# Sequence variants of a minibinder against a bacterial carrier domain-containing protein

The target is a bacterial carrier domain-containing protein, and the sequence shown may be one domain of it. The site spans helices and adjoining loops, combining aliphatic and aromatic side chains with polar and charged ones.

Target sequence: MTRDQVIERLTDVLIDTFDDDDLVYRDDLTARDVAGWDSLSNIRFMVAVEQAFGTRLTIAQWQSMARVGDLVDLLTPAA

Starting minibinder, 76 residues: SADEERAWVAGMTPEERREYIRSFGAHFGSFAADQMSEELIEELQRDLEDIFGDRYRDVIEEVIANLRRALAAANQ

In silico complex, binder last:
Amino acid sequence: MTRDQVIERLTDVLIDTFDDDDLVYRDDLTARDVAGWDSLSNIRFMVAVEQAFGTRLTIAQWQSMARVGDLVDLLTPAA
Amino acid sequence: SADEERAWVAGMTPEERREYIRSFGAHFGSFAADQMSEELIEELQRDLEDIFGDRYRDVIEEVIANLRRALAAANQ
């Protein structure tokens, strides 16, 4: 998958998880930028991401993210 | 979908669920650090207990204790 394809799929996960059809992707999105991003929805988001990409991220990878763009980079395959 | 999410979680081994709970705690502590509070930590504890149940209480308490310690240090 290209980085743009990852963004497209991750944006669908974000919209679905947070019921926000108006969400526009930005690399610098954080939890404070998305209404309703609480502890339960964050748990659901993490599960939905791993399911949508058919992968499991490590503890260190999840811990390293400060913004959504970091997650896109983790999910984008190396060339 | 909610059905696909339940299936994904239900397919995990007990050890995979423990590791996932730890991963969530680490992510939550890092991602929400600016907004961490006792109330938010209590909400997280309830949510984890509701999703994973009593069987994982020990690992949930471990994660929560770590977050409370980090909050106390930040407030010093």

All structures and outcomes come from computational prediction of the interface, and none is measured in the laboratory. Each step mutates the best design so far and is compared with it.

Step 1. Phenylalanine in place of Tyr20, in binder helix 2, scores below the starting design. The mutation keeps the ring and removes its hydroxyl. Neither design is placed reliably on the target, so the decline cannot be traced to a contact.

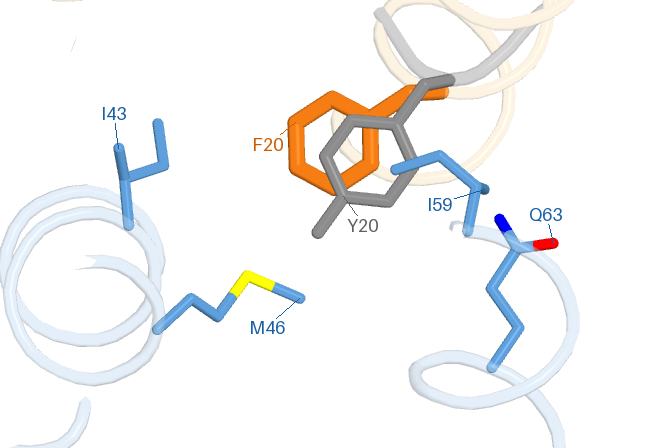
Phenylalanine (orange) in place of Tyr20 (gray), with target Ile43, Met46, Ile59 and Gln63 (blue) and the parent binder overlaid on the variant. Throughout, dashed lines are the polar contacts of just the one model drawn; the text counts only contacts that most of the models share.

Step 2. Tryptophan in place of Glu16, also in helix 2, is computed to be unfavorable. A negatively charged, helix-friendly side chain gives way to a bulky indole, but the binder's position is too uncertain to say what either touches.

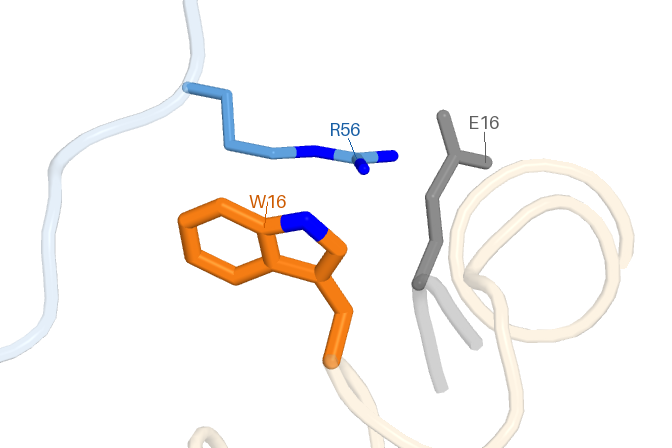
Tryptophan in place of Glu16, with target Arg56.

Step 3. With leucine in place of Glu43 and valine in place of Ile51, the modelled interaction gets weaker. Both lie in binder helix 3, where one removes a charge and the other shortens a hydrophobic side chain. Their effects cannot be separated, and no dependable contacts are available.

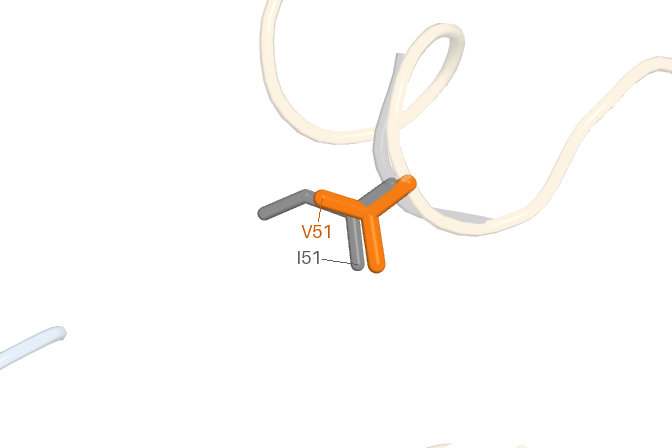
Valine in place of Ile51, with the parent overlaid and no target residue near enough to draw.

Step 4. Leucine in place of Phe31, in helix 2, scores below the starting design. The position stays hydrophobic but loses its flat ring. Size or shape may therefore matter here, although the uncertain docking cannot confirm this.

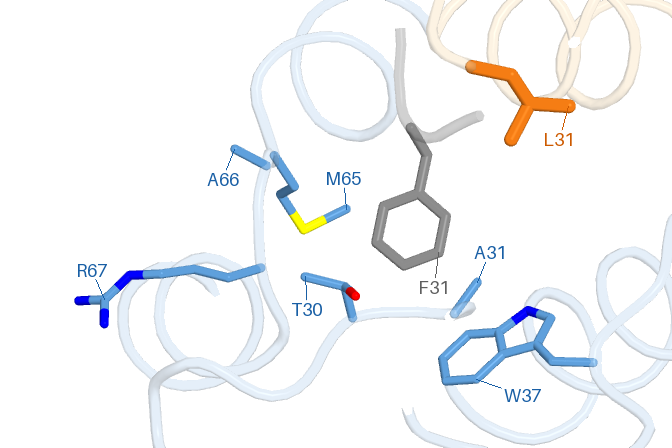
Leucine in place of Phe31, with target Thr30, Ala31, Trp37, Met65, Ala66 and Arg67.

Step 5. Glutamine in place of Ser23 weakens the modelled interaction. This helix 2 position remains polar while its side chain lengthens. Limited room is a possible reason, without a trustworthy complex to support it.

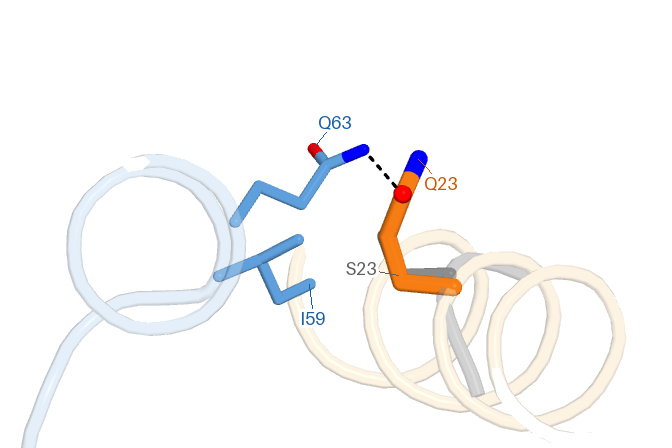
Glutamine in place of Ser23, with target Ile59 and Gln63 and the parent overlaid.

Step 6. Glutamate in place of Gln35, late in helix 2, is computed to be unfavorable. The shape is nearly unchanged, but the side chain gains a negative charge and loses its hydrogen-bond donor. With the interface unresolved, either could be responsible.

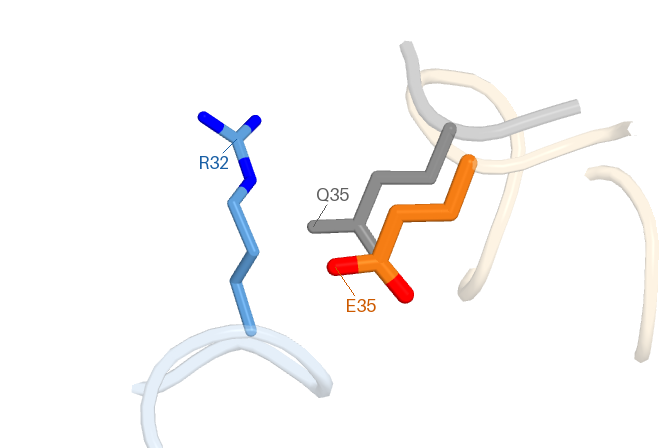
Glutamate in place of Gln35, with target Arg32.

Step 7. Tryptophan in place of Phe24, together with alanine in place of Asp47, scores below the starting design. The first enlarges a ring on helix 2, and the second strips a carboxylate from helix 3. The models are too uncertain to assign the loss to either.

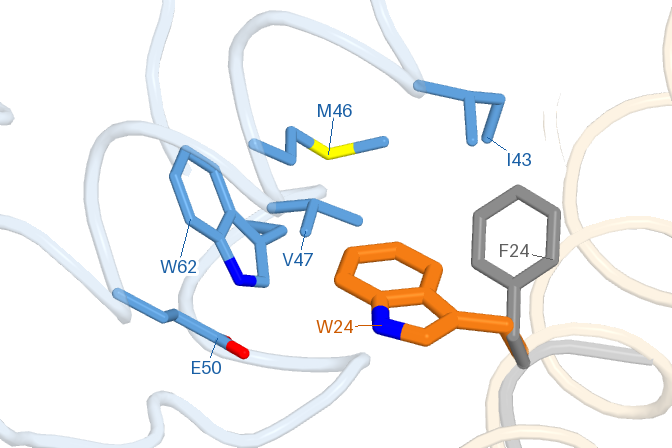
Tryptophan in place of Phe24, with target Ile43, Met46, Val47, Glu50 and Trp62 and the parent overlaid.

Step 8. With lysine in place of Glu16 and serine in place of Phe31, the modelled interaction gets weaker. Helix 2 undergoes a charge reversal and loses a large nonpolar side chain. The result agrees with steps 2 and 4, but neither mutation is isolated and the contacts remain undefined.

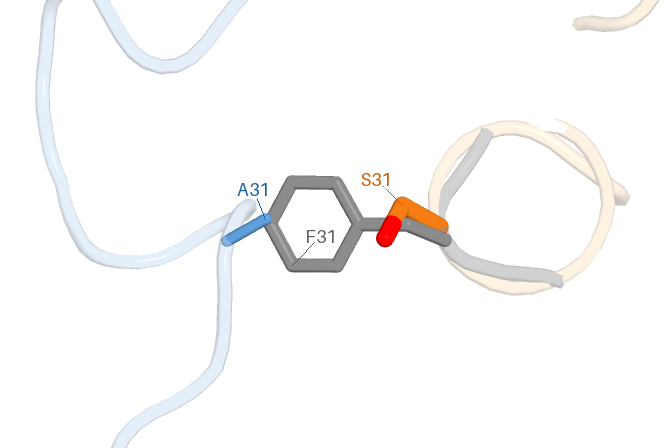
Serine in place of Phe31, with target Ala31 and the parent overlaid.

Step 9. Threonine in place of Met12 is computed to be unfavorable. In the loop between binder helices 1 and 2, a long, flexible side chain becomes short, branched and more polar. No reliable contact explains the effect.

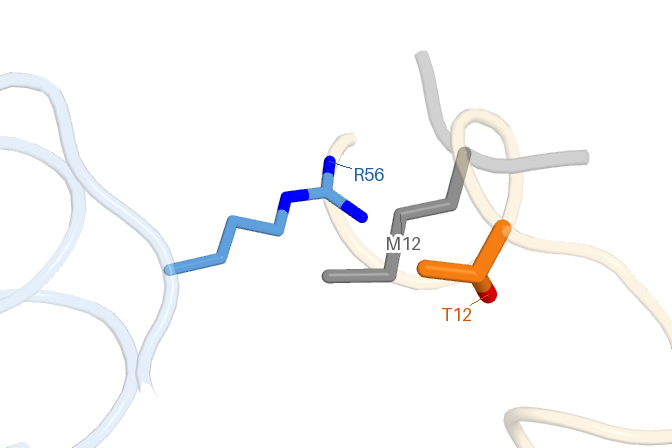
Threonine in place of Met12, with target Arg56.

Step 10. Glutamate in place of His27, within helix 2, scores below the starting design. A mostly neutral ring becomes a carboxylate, which is costly to remove from water. That cost could matter, though the binder's placement is unsettled.

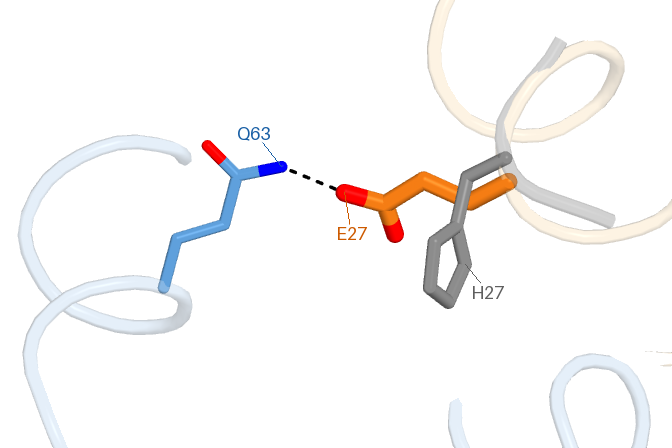
Glutamate in place of His27, with target Gln63 and the parent overlaid.

Step 11. Tyrosine in place of Glu5 makes the modelled interaction weaker. Acidic residues near a helix's amino terminus often stabilize it, so binder helix 1 may lose some support. Any effect on target contacts is unclear.

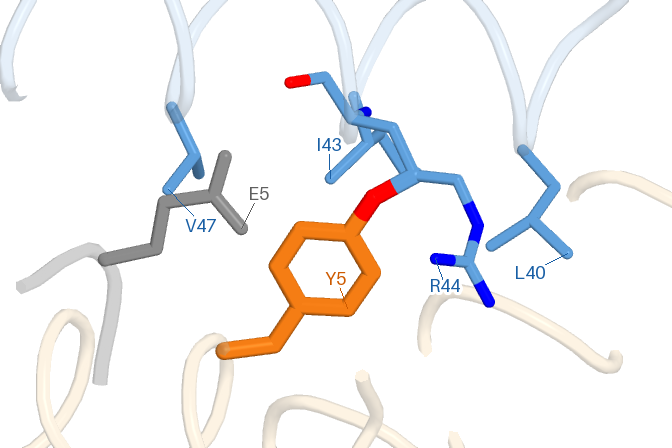
Tyrosine in place of Glu5, with target Leu40, Ile43, Arg44 and Val47 and the parent overlaid.

Step 12. Histidine in place of Ser23 is computed to be unfavorable. Like glutamine, histidine is larger than serine, suggesting a preference for a small residue, although neither model fixes the contacts. The starting sequence remains the best design so far.

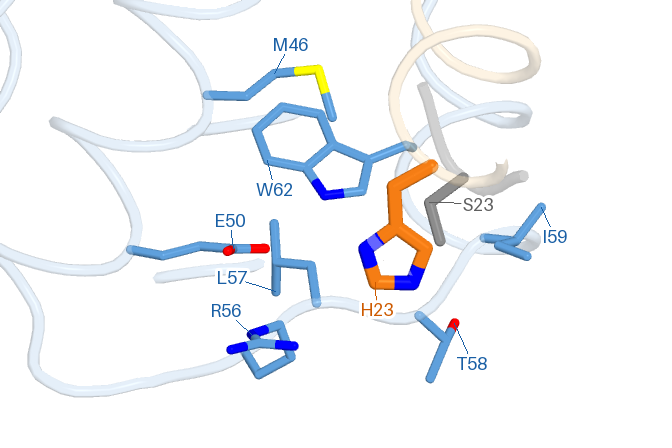
Histidine in place of Ser23, with target residues including Met46, Glu50, Arg56, Ile59 and Trp62.

Step 13. Phenylalanine in place of His27 scores far above the starting design and is carried forward. The binder, previously without a reliable placement, now has a defined position in which Phe27 rests against target Asn42, Phe45, Met46, Trp62 and Met65. This patch is dominated by aromatic rings and methionines. A nonpolar ring probably fits it without the cost of burying polar atoms, which would also explain why histidine and glutamate fare worse.

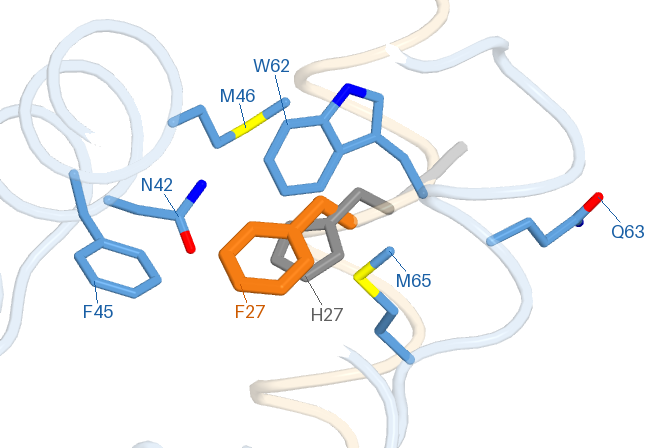
Phenylalanine in place of His27, with target Asn42, Phe45, Met46, Trp62, Gln63 and Met65.

Step 14. With isoleucine in place of Phe24 and methionine in place of Ala32, the modelled interaction gets stronger, and both helix 2 mutations are kept. Ile24 retains the ring's contacts with target Ile43 and Met46 but gives up Val47. Whereas Ala32 meets only target Trp37, Met32 also reaches Ala31, Asp38 and Asn42. Elsewhere, binder Trp8, Tyr20 and Phe31 gain contacts with target Gln51, Val47 and Ala66, respectively. Binder Glu16 loses its salt bridge to target Arg56, and binder Phe28 no longer touches target Trp37 or Asn42. Methionine may fill space that alanine leaves open, but neither mutation can be credited alone.

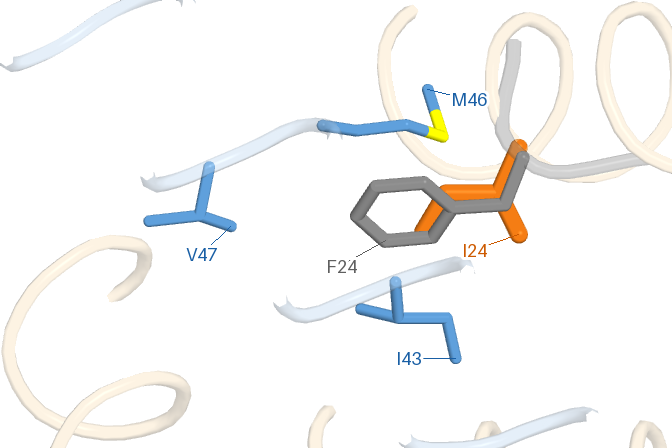
Isoleucine in place of Phe24, with target Ile43, Met46 and Val47.

Step 15. Tyrosine in place of Trp8, in helix 1, is computed to be favorable and joins the best design so far. Tryptophan lies against target Val47, Glu50, Gln51 and Arg56. Tyrosine preserves the packing with Val47 and Gln51 while forming hydrogen bonds to Glu50 and Arg56. Its hydroxyl can both donate and accept, which plausibly suits these oppositely charged residues. Binder Met12 also gains a contact with target Arg56, as does binder Ser23 with target Ile59.

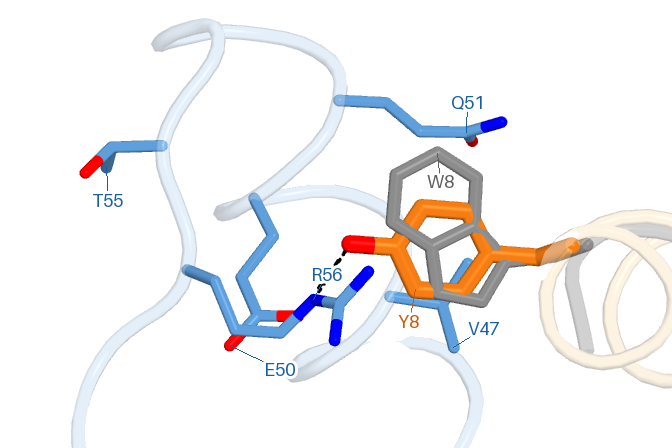
Tyrosine in place of Trp8, with target Val47, Glu50, Gln51, Thr55 and Arg56.

Step 16. Leucine in place of Ile24 scores about level with the best design so far, and isoleucine is retained. Both isomers touch target Ile43 and Met46, suggesting that this surface tolerates either branching pattern. Binder Glu5 and Tyr20 gain contacts with target Val47 and Met46, respectively, and a backbone hydrogen bond forms between binder Phe31 and target Met65. Meanwhile, binder Glu19 loses contact with target Ile59, and binder Ser23 with target Trp62. These shifts may offset one another.

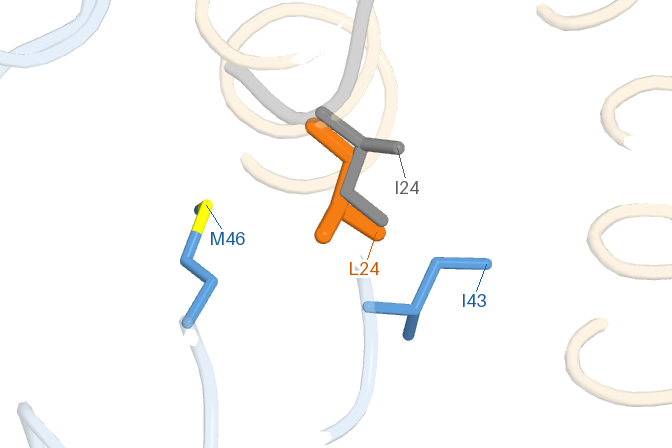
Leucine in place of Ile24, with target Ile43 and Met46.

The best design overall comes from step 15 and differs from the start by Tyr8, Ile24, Phe27 and Met32. It scores far above the starting design, and its interface is predicted with confidence.

Final sequence: SADEERAYVAGMTPEERREYIRSIGAFFGSFMADQMSEELIEELQRDLEDIFGDRYRDVIEEVIANLRRALAAANQ

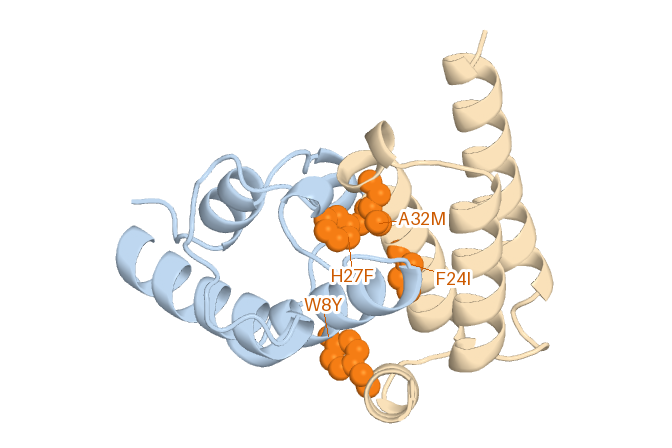
The whole final complex, with the target pale blue, the binder pale orange and side chains that differ from the start as orange spheres.

The predictions favor a binder that presents a hydrophobic face of helix 2 to this target. The clearest preference is for a nonpolar ring at position 27, against target Phe45, Met46, Trp62 and Met65. Binder Phe31 extends this face toward target Trp37, Ala66 and Val68. Isoleucine or leucine at position 24 covers target Ile43 and Met46, and is favored in combination with methionine at position 32, beside target Trp37.

Polar contacts surround this core in the final model. Binder Tyr8 and Tyr20 both hydrogen-bond to target Glu50, with Tyr8 also engaging Arg56. Binder Glu5 and Asp34 form salt bridges with target Arg44 and Arg32, respectively. Binder Gln35 hydrogen-bonds to the backbone of target Arg32, and binder Asp47 to target Ser39. In hindsight, these contacts may explain the cost of losing the hydroxyl at position 20, the charge at 5 and the amide at 35.

The predictions therefore favor retaining those polar groups, along with binder Met12, Glu16 and a small residue at position 23, beside target Ile59 and Trp62. They disfavor glutamine or histidine at position 23, loss of the ring at 31, and a polar or acidic side chain at 27.